Researcher: A phenylalanine sits half exposed on a face of the target otherwise crowded with lysines. What are we looking at, and what meets it?

Target sequence: MSLTSSSQTFSTSSSTTKATTQKTNEQNVKQQLIKSLTKLGSVSFDTQSKTYTLTVTNQSLKKTIAALNQDPSQAKAAKWPKFTNNFAKTSQSLKQALGRGYTFVIRVGHQSPVLVYKDGFVTKNKFES

Starting binder: MDEELERIFEKKMKEFDLTEEEREKARKEFEEELRKNPGPREMQLLVMVLVINKEYFQRVIRKGELTKFLLN

Predicted starting complex, target first:
């Protein structure tokens, strides 16, 4: 009985699993974001830009964003910083799960984003820094 | 759920300011997700954050906490 035949399966499995795991993780993340954010909007993923986008459909959140567009000084009173910080935690978890280079975007309709995150950090916050 | 995950879970629920009812619901959901699809630790941590965030956002939207400060 040879013990050497079993060592080859680890090398092949590891290489194939790593590539499949990354693609699988991207799809799993998309599905988890859809599930967790379904009350806020729809989630899309663009593989070329490595960008997850929440397109807001919730009327209450849309009204809040519209009001902040008119008067951004109300951001603190609307608890916008706490809302945005919770998505920063999501972006940090994306980096841990998928690695660097993934972007998370929040927008209303086809308007410019109100929030952009990358690698656990906010890179755009329309209503405060 | 192992002891390390439990510690992290408790810390995150506190950071997201969940109520006791929300914490229990988030725990049940997280434990179910771990049972169905355990995955590597980094994926478990992402699922943890998403489950907790889901409870927070549902409360904020349901109670209108963001919209309470909409001014004309």
């Amino acid at each position: 009985m040879s013990l050497t035949s079993s060592s080859q399966t680890f090398s092949t499995s590891s290489s194939t699993t790593k590539a499949t795991t990354q693609k699988t993780n991207e799809q799993n993340v998309k599905q988890q974001l859809i599930k967790s954010l379904t009350k806020l909007g729809s989630v899309s993923f663009d593989t070329q830009s490595k960008t997850y986008t929440l397109t807001v459909t919730n009327q209450s959140l849309k009204k809040t964003i519209a009001a902040l567009n008119q008067d951004p000084s109300q951001a603190k009173a609307a608890k916008w910083p706490k809302f945005t910080n919770n998505f920063a935690k999501t972006s940090q978890s994306l980096k841990q799960a998928l690695g660097r280079g993934y972007t998370f975007v929040i927008r209303v309709g086809h308007q410019s984003p109100v929030l952009v995150y990358k690698d656990g950090f906010v890179t755009k916050n329309k209503f405060e820094s | 759920m192992d002891e390390e995950l439990e510690r992290i879970f408790e810390k995150k629920m506190k950071e997201f300011d969940l109520t006791e009812e929300e914490r229990e619901k988030a725990r049940k959901e997280f434990e179910e997700e771990l049972r169905k699809n355990p995955g590597p630790r980094e994926m478990q941590l992402l699922v943890m954050v998403l489950v907790i965030n889901k409870e927070y956002f549902q409360r904020v939207i349901r109670k209108g906490e963001l919209t309470k400060f909409l001014l004309n």

Modeller: The target is a DUF5776 domain-containing protein from Levilactobacillus brevis, and the binder is a 72-residue helical minibinder. Every structure and every binding outcome we discuss is computed; none is a laboratory measurement. The phenylalanine is the target's F83. In the starting model, the binder's F57, on helix 3, and L66, on helix 4, both lie against it. Helix 3 carries most of the interface, running past the target's V29, L33, L94 and A97. Helix 4 covers S60, K63, T64, A77 and A78, while helices 1 and 2 mainly offer acids to lysines such as K35 and K89. The starting binder is our first template.

Researcher: Begin with M43V, near the start of helix 3. M43 lies against the target's N25, N28 and V29. What direction does binding take?

Modeller: Downward: binding is predicted to deteriorate, so the template stays. The model gives V43 no dependable placement, so there are no new contacts to read. Valine is shorter than methionine and probably fills less of the space beside V29.

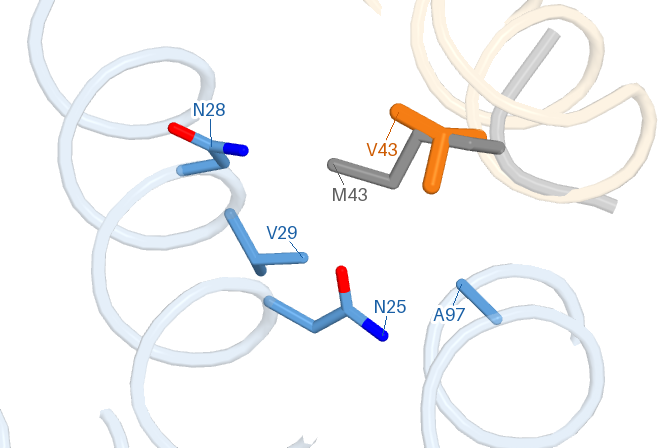
M43V on the binder, with the target's N25, N28, V29 and A97; the old side chain is gray, the new one orange and the target's residues blue. Here and below, any dashes link polar atoms that lie close in one sampled model; the text follows the consensus of the predictions, so the two can differ.

Researcher: Next, three changes together on helix 3: V49L + V51I + Q58E. V49 touches the target's K89 and S93, V51 has no steady contact with the target, and Q58 only grazes K39. Is the set an upgrade?

Modeller: Yes, a large one by prediction, and it becomes the template. L49 keeps K89 but lets go of S93, I51 still touches nothing on the target, and E58 now rests against K39. Elsewhere, the backbone of L50 gains a hydrogen bond to S36 and T67 reaches K63, while N53 loses its bond to the backbone of N86. An acid near K39 is a plausible contributor, but the three changes arrive together, so none can be given the credit.

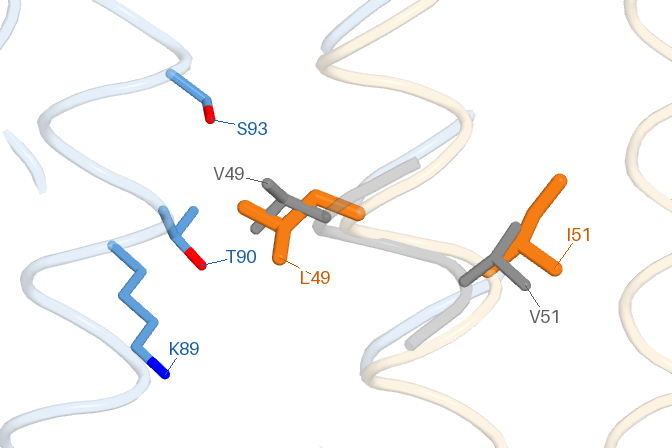
V49L and V51I on the binder, with the target's K89, T90 and S93.

Researcher: Now L66F, on helix 4. L66 packs against the target's S60, L61 and F83, and its backbone hydrogen-bonds to T64. What is the expected affinity change?

Modeller: An increase, and F66 joins the template. The new ring keeps all of those contacts, backbone bond included, and adds L40. Two contacts disappear elsewhere: F16 with N86, and E58 with K39. The likely reason for the gain is size, since a larger nonpolar side chain can cover more of the greasy patch formed by L40, L61 and F83.

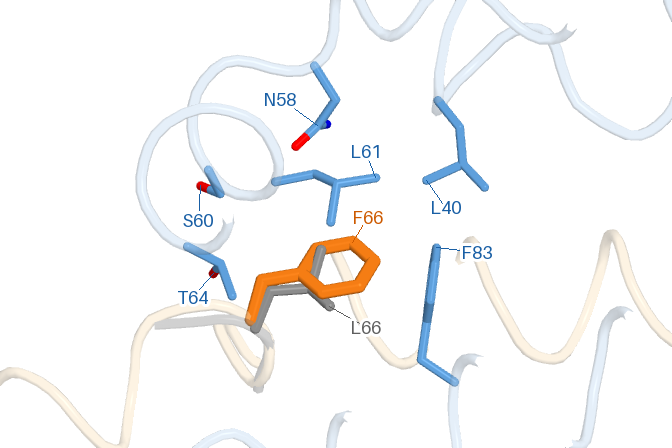
L66F on the binder, with the target's L40, N58, S60, L61, T64 and F83.

Researcher: Take L46H, back on helix 3. L46 sits among the target's V29, S93, L94 and A97. Does the change affect how the binder binds?

Modeller: It seems to: binding is predicted to weaken greatly, and the template keeps L46. No trustworthy position emerges for H46. Its neighbours would be largely nonpolar, so a polar histidine is probably a poor replacement for leucine there.

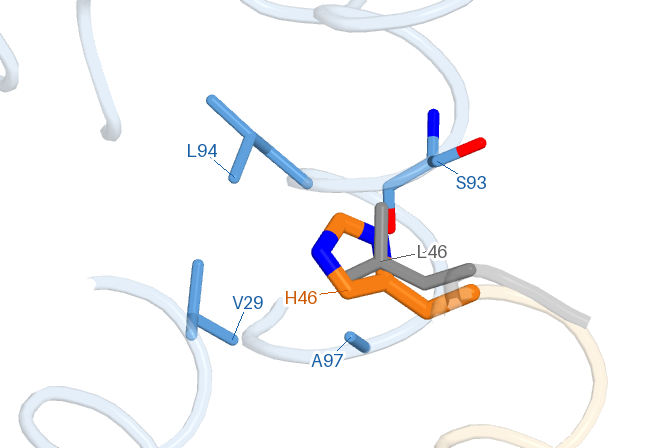
L46H on the binder, with the target's V29, S93, L94 and A97.

Researcher: Then K54D, further along the same helix. K54 lies along the target's S36. Is complex formation favoured or disfavoured?

Modeller: Strongly disfavoured, according to the prediction, so K54 stays. The binder also settles in a different pose, where D54 lies against F83 and hydrogen-bonds to N86. With the whole arrangement altered, this is not a like-for-like swap, and the contacts don't explain the drop. Charge alone wouldn't have forecast it either, because the surface is rich in lysine.

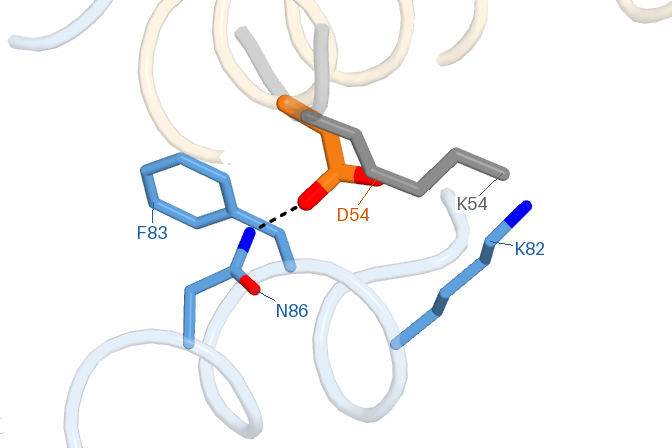
K54D, with the old binder laid onto the new pose, and the target's K82, F83 and N86.

Researcher: Another triple: M43F + L49M + L70F. In the current template M43 touches the target's N25, V29 and A97, L49 touches K89, and L70, on helix 4, just brushes A67. Which way does binding go?

Modeller: Steeply downward in the prediction; the template is unchanged. F43 and M49 keep the same neighbours as the residues they replace, and F70 moves onto A78 and K79. F16 regains N86, E42 gains A97, and N53 trades its hydrogen bond to N86 for one to T90. Against that, L46 loses A97 and the backbone of F66 loses its bond to T64. Those losses may matter, but the trial can't say which change brings the damage.

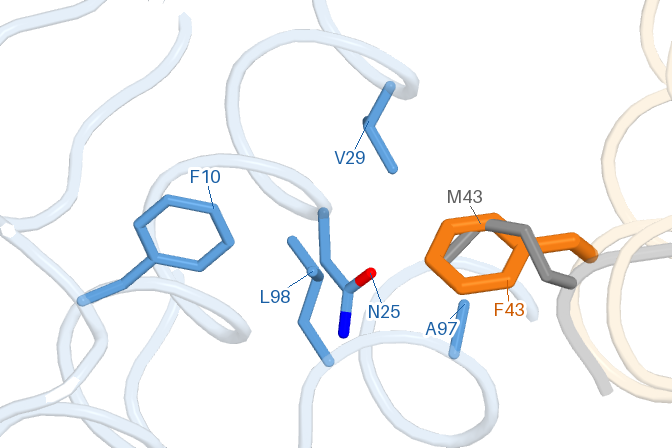
M43F on the binder, with the target's F10, N25, V29, A97 and L98.

Researcher: N53M, in the middle of helix 3. N53 hydrogen-bonds to the target's N86. Is the change an upgrade?

Modeller: Yes, a predicted upgrade, and M53 enters the template. The hydrogen bond goes, and M53 packs on N86 and F87 instead. F16 picks up N86 again, while F57 lets go of N86 and I61 of L40. The probable benefit is a nonpolar side chain next to F87, worth more here than the polar contact it replaces.

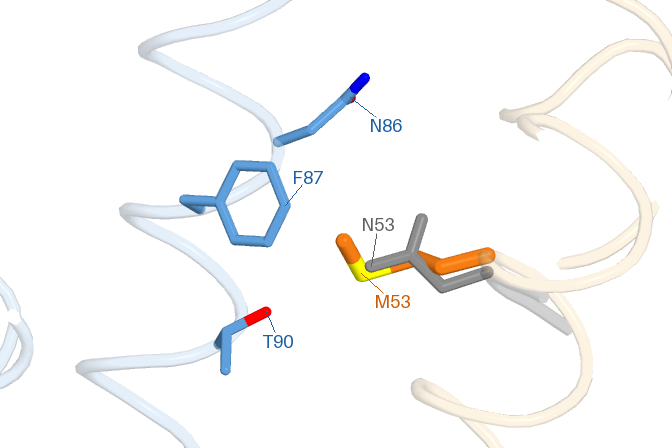
N53M on the binder, with the target's N86, F87 and T90.

Researcher: I61L, near the end of helix 3. I61 packs on the target's K39. What affinity change do you expect?

Modeller: A decrease, so I61 stays in the template. That is awkward to explain, because L61 keeps K39 and adds L40 and N58. The contacts look richer while the prediction gets worse, and nothing in them says why.

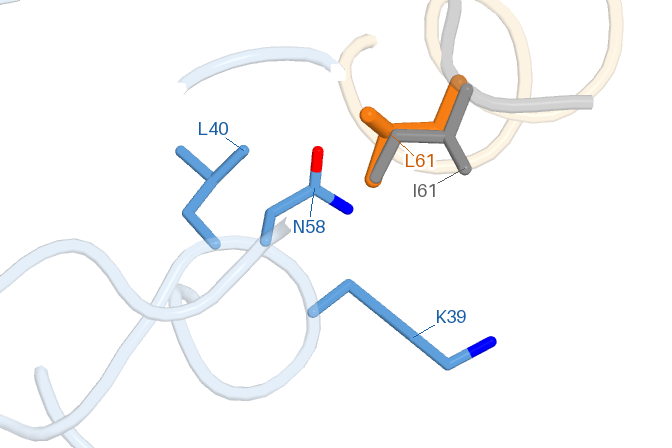
I61L on the binder, with the target's K39, L40 and N58.

Researcher: E58D, one turn earlier on that helix. E58 makes only a faint contact with the target's K39. Does shortening the acid affect binding?

Modeller: It doesn't appear to; predicted binding is about the same, and E58 is kept. D58 lies closer against K39 and forms a salt bridge with it. Both residues carry a negative charge, which may be why the swap costs nothing, though the added salt bridge brings no visible gain.

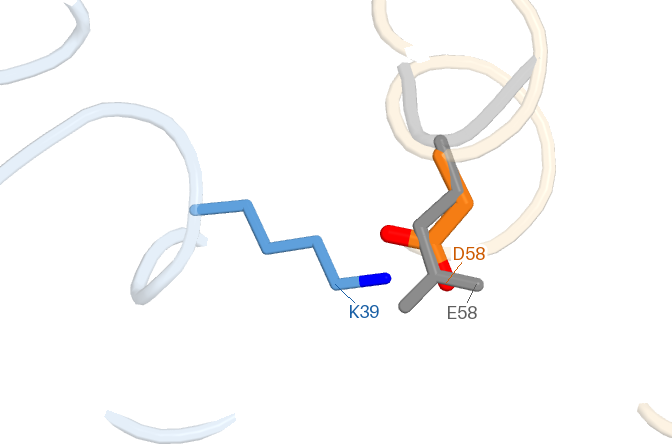
E58D on the binder, with the target's K39.

Researcher: Three at once: E33K + F66M + F69L. On helix 2, E33 hydrogen-bonds to the target's Q32 and pairs with K35. On helix 4, F66 covers L40, S60, L61 and F83, with its backbone bonded to T64, and F69 fills a hollow lined by T64, A67, Q74, A77 and A78. Is the complex favoured or disfavoured?

Modeller: Strongly disfavoured in the model, so all three are dropped. K33 keeps Q32 but loses the salt bridge with K35. M66 keeps S60, L61 and the backbone bond, yet gives up L40 and F83. L69 leaves the hollow and touches only K79. K54 now sits near K35, like charge facing like, in place of K36; L70 gains T64 and T67 loses K63. Lost charge pairing and lost aromatic bulk both fit the result, but their shares can't be separated.

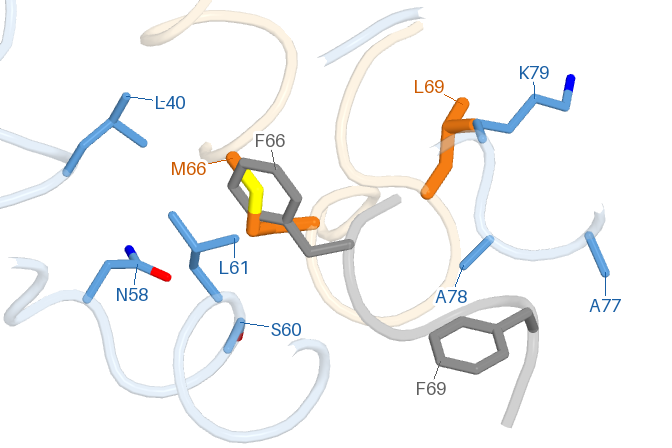
F66M and F69L on the binder, with the target's L40, N58, S60, L61, A77, A78 and K79.

Researcher: E42M, at the start of helix 3. E42 rests on the target's Q96 and A97. What direction does binding take?

Modeller: No directional change is predicted, and the template keeps E42. M42 rests on the same two residues. Neither neighbour carries a charge, so the glutamate's charge probably has little to do there.

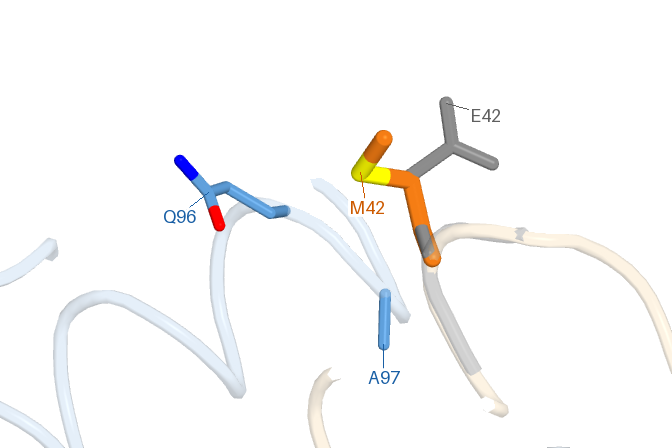
E42M on the binder, with the target's Q96 and A97.

Researcher: L71K, next to last in the chain, on helix 4. L71 has no steady contact with the target. Upgrade or downgrade?

Modeller: Neither; the prediction makes it a sidegrade, and L71 remains. K71 finds no steady partner on the target either. A side chain that stays clear of the interface is likely to have little influence on it.

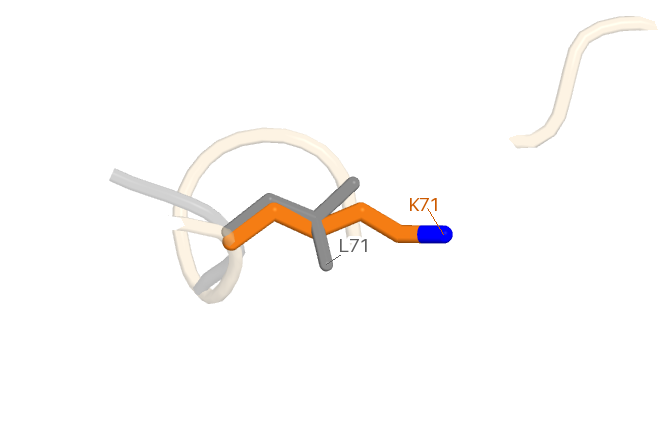
L71K on the binder, where no target residue is close enough to be drawn.

Researcher: E15A, on helix 1. In the starting model E15 forms a salt bridge with the target's K89, but in the current template it only skims that lysine. What is the expected affinity change?

Modeller: None to speak of, and E15 is kept. A15 has no steady contact with the target. The acid's hold on K89 is already so slight that removing it probably takes little away.

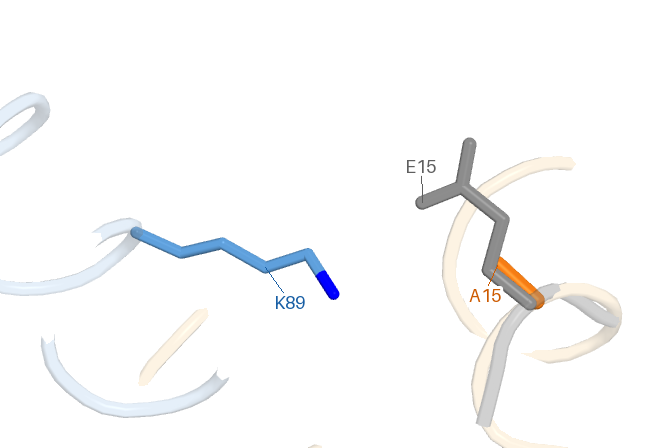
E15A on the binder, with the target's K89.

Researcher: F69V, by itself this time. F69 is the helix 4 residue in the hollow of T64, A67, Q74, A77 and A78. Does the change affect binding?

Modeller: It seems to: binding is predicted to weaken greatly, and F69 stays. V69 reaches only A78, and nearby T67 loses K63. Valine is probably too small to fill a space that the phenylalanine ring occupies.

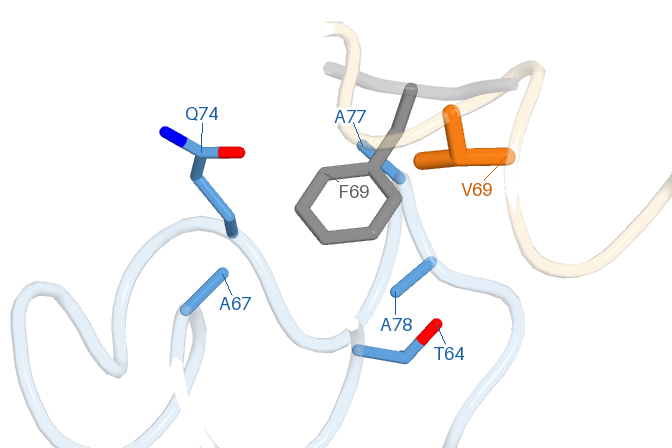
F69V on the binder, with the target's T64, A67, Q74, A77 and A78.

Researcher: E29D + L50V + T67I, spread over three helices. E29, on helix 2, pairs with the target's K35. L50, on helix 3, packs on Q32 and L33 and has a backbone bond to S36. T67, on helix 4, touches S60 and K63. Favoured or disfavoured?

Modeller: Strongly disfavoured by the prediction, and the template holds. None of the three new residues gets a reliable placement, so there are no contacts to compare. All three side chains change size, and a shorter valine at 50 may cover Q32 and L33 less well, but this trial can't isolate it.

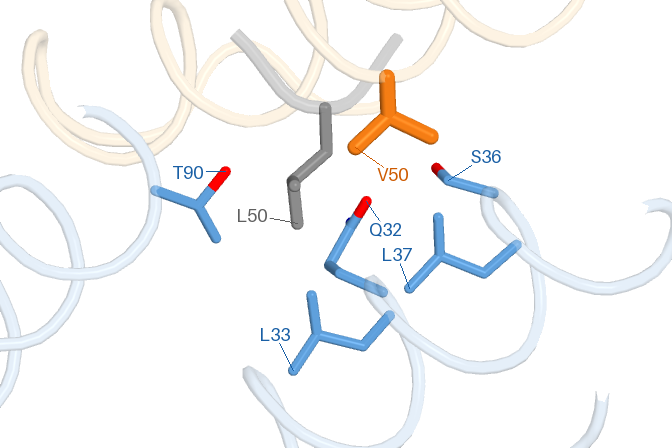
L50V on the binder, with the target's Q32, L33, S36, L37 and T90.

Researcher: L49M alone, on helix 3. L49 packs on the target's K89. Which way does binding move?

Modeller: Downward, by prediction, so L49 stays. M49 keeps K89 and adds T90. As at position 61, an extra neighbour comes with a poorer forecast, and the contacts don't account for it.

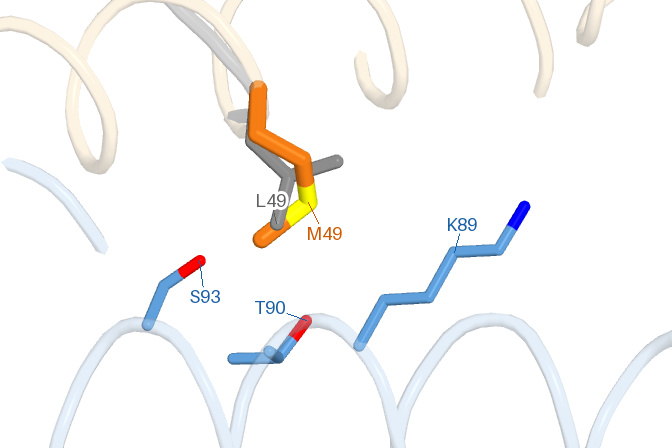
L49M on the binder, with the target's K89, T90 and S93.

Researcher: M53N + I61L + F66L. M53 packs on the target's N86 and F87, I61 on K39, and F66 on L40, S60, L61 and F83, with its backbone bond to T64. Is this an upgrade?

Modeller: No, a large downgrade in the prediction, and nothing is carried forward. N53 only grazes N86 and T90. L61 again touches K39, L40 and N58. L66 keeps L61, F83 and the backbone bond but loses L40 and S60, while F57 gains L37. Less nonpolar cover at 53 and 66 is a reasonable suspicion, and I61L is predicted to hurt on its own, but the shares stay unknown.

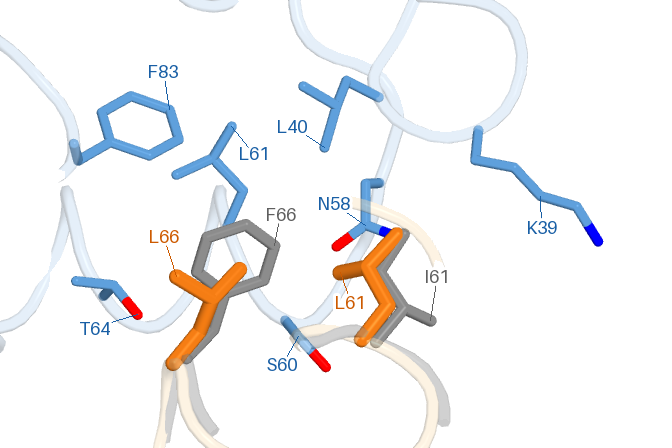
F66L and I61L on the binder, with the target's K39, L40, N58, S60, L61, T64 and F83.

Researcher: M53Y + F66W + F69L. The old contacts are those already described: M53 on N86 and F87, F66 on the patch around F83, F69 in its hollow. What affinity change is expected?

Modeller: A large decrease, so the template stands. The model finds no settled position for any of the three replacements. F69L gives up an aromatic ring where F69V already looks costly, which may contribute, but Y53 and W66 can't be judged separately.

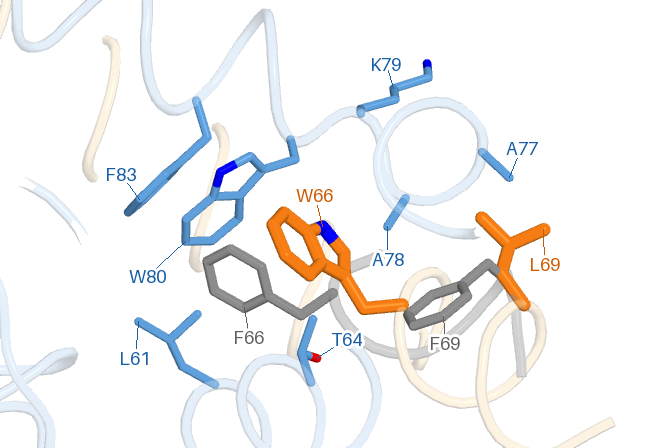
F66W and F69L on the binder, with the target's L61, T64, A77, A78, K79, W80 and F83.

Researcher: Which design comes out best overall?

Modeller: The template set by N53M. It carries V49L + V51I + Q58E + L66F + N53M and is predicted to bind far better than the starting design. Whether it binds in reality is unknown.

Final binder: MDEELERIFEKKMKEFDLTEEEREKARKEFEEELRKNPGPREMQLLVMLLIIMKEYFERVIRKGEFTKFLLN

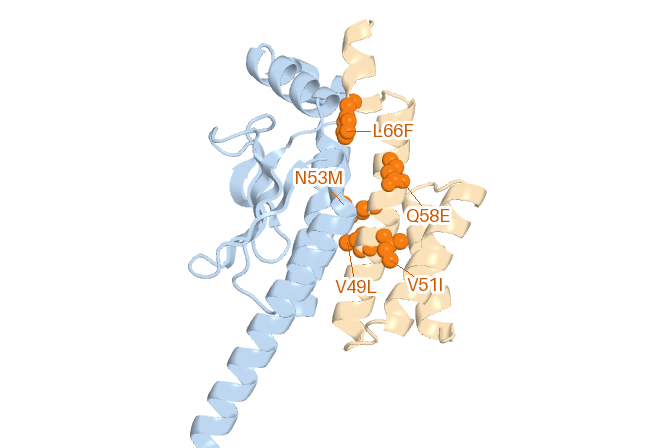
The whole final complex, with the target pale blue, the binder pale orange and the side chains that differ from the start shown as orange spheres.

Researcher: So what does this target want from a binder?

Modeller: The predictions favor a nonpolar core on helix 3, with phenylalanines on helix 4. At 46, keep leucine against V29, L94 and A97, and avoid histidine. At 43, methionine is preferred to valine; phenylalanine appears only in a losing combination. At 53, methionine beside F87 does better than asparagine, and tyrosine is untested alone. At 49, leucine is favored over methionine, and at 61 isoleucine over leucine, though contacts explain neither preference. Leucine at 50 looks worth keeping, with less certainty.

On helix 4, F69 should stay: valine alone is costly, and leucine appears only in losing sets. F66 improves on leucine against L40, L61 and F83, while methionine and tryptophan there are tried only in company.

Around the rim, acids at 29 and 33 suit K35, though neither position is tested alone. At 58 either acid serves near K39. K54 should not become aspartate, even on a lysine-rich surface. Positions 15, 42 and 71 tolerate the single changes tried, so they offer freedom but no demonstrated gain. The broader caution is that adding a contact doesn't guarantee better predicted binding: I61L and L49M both add neighbours and both fare worse.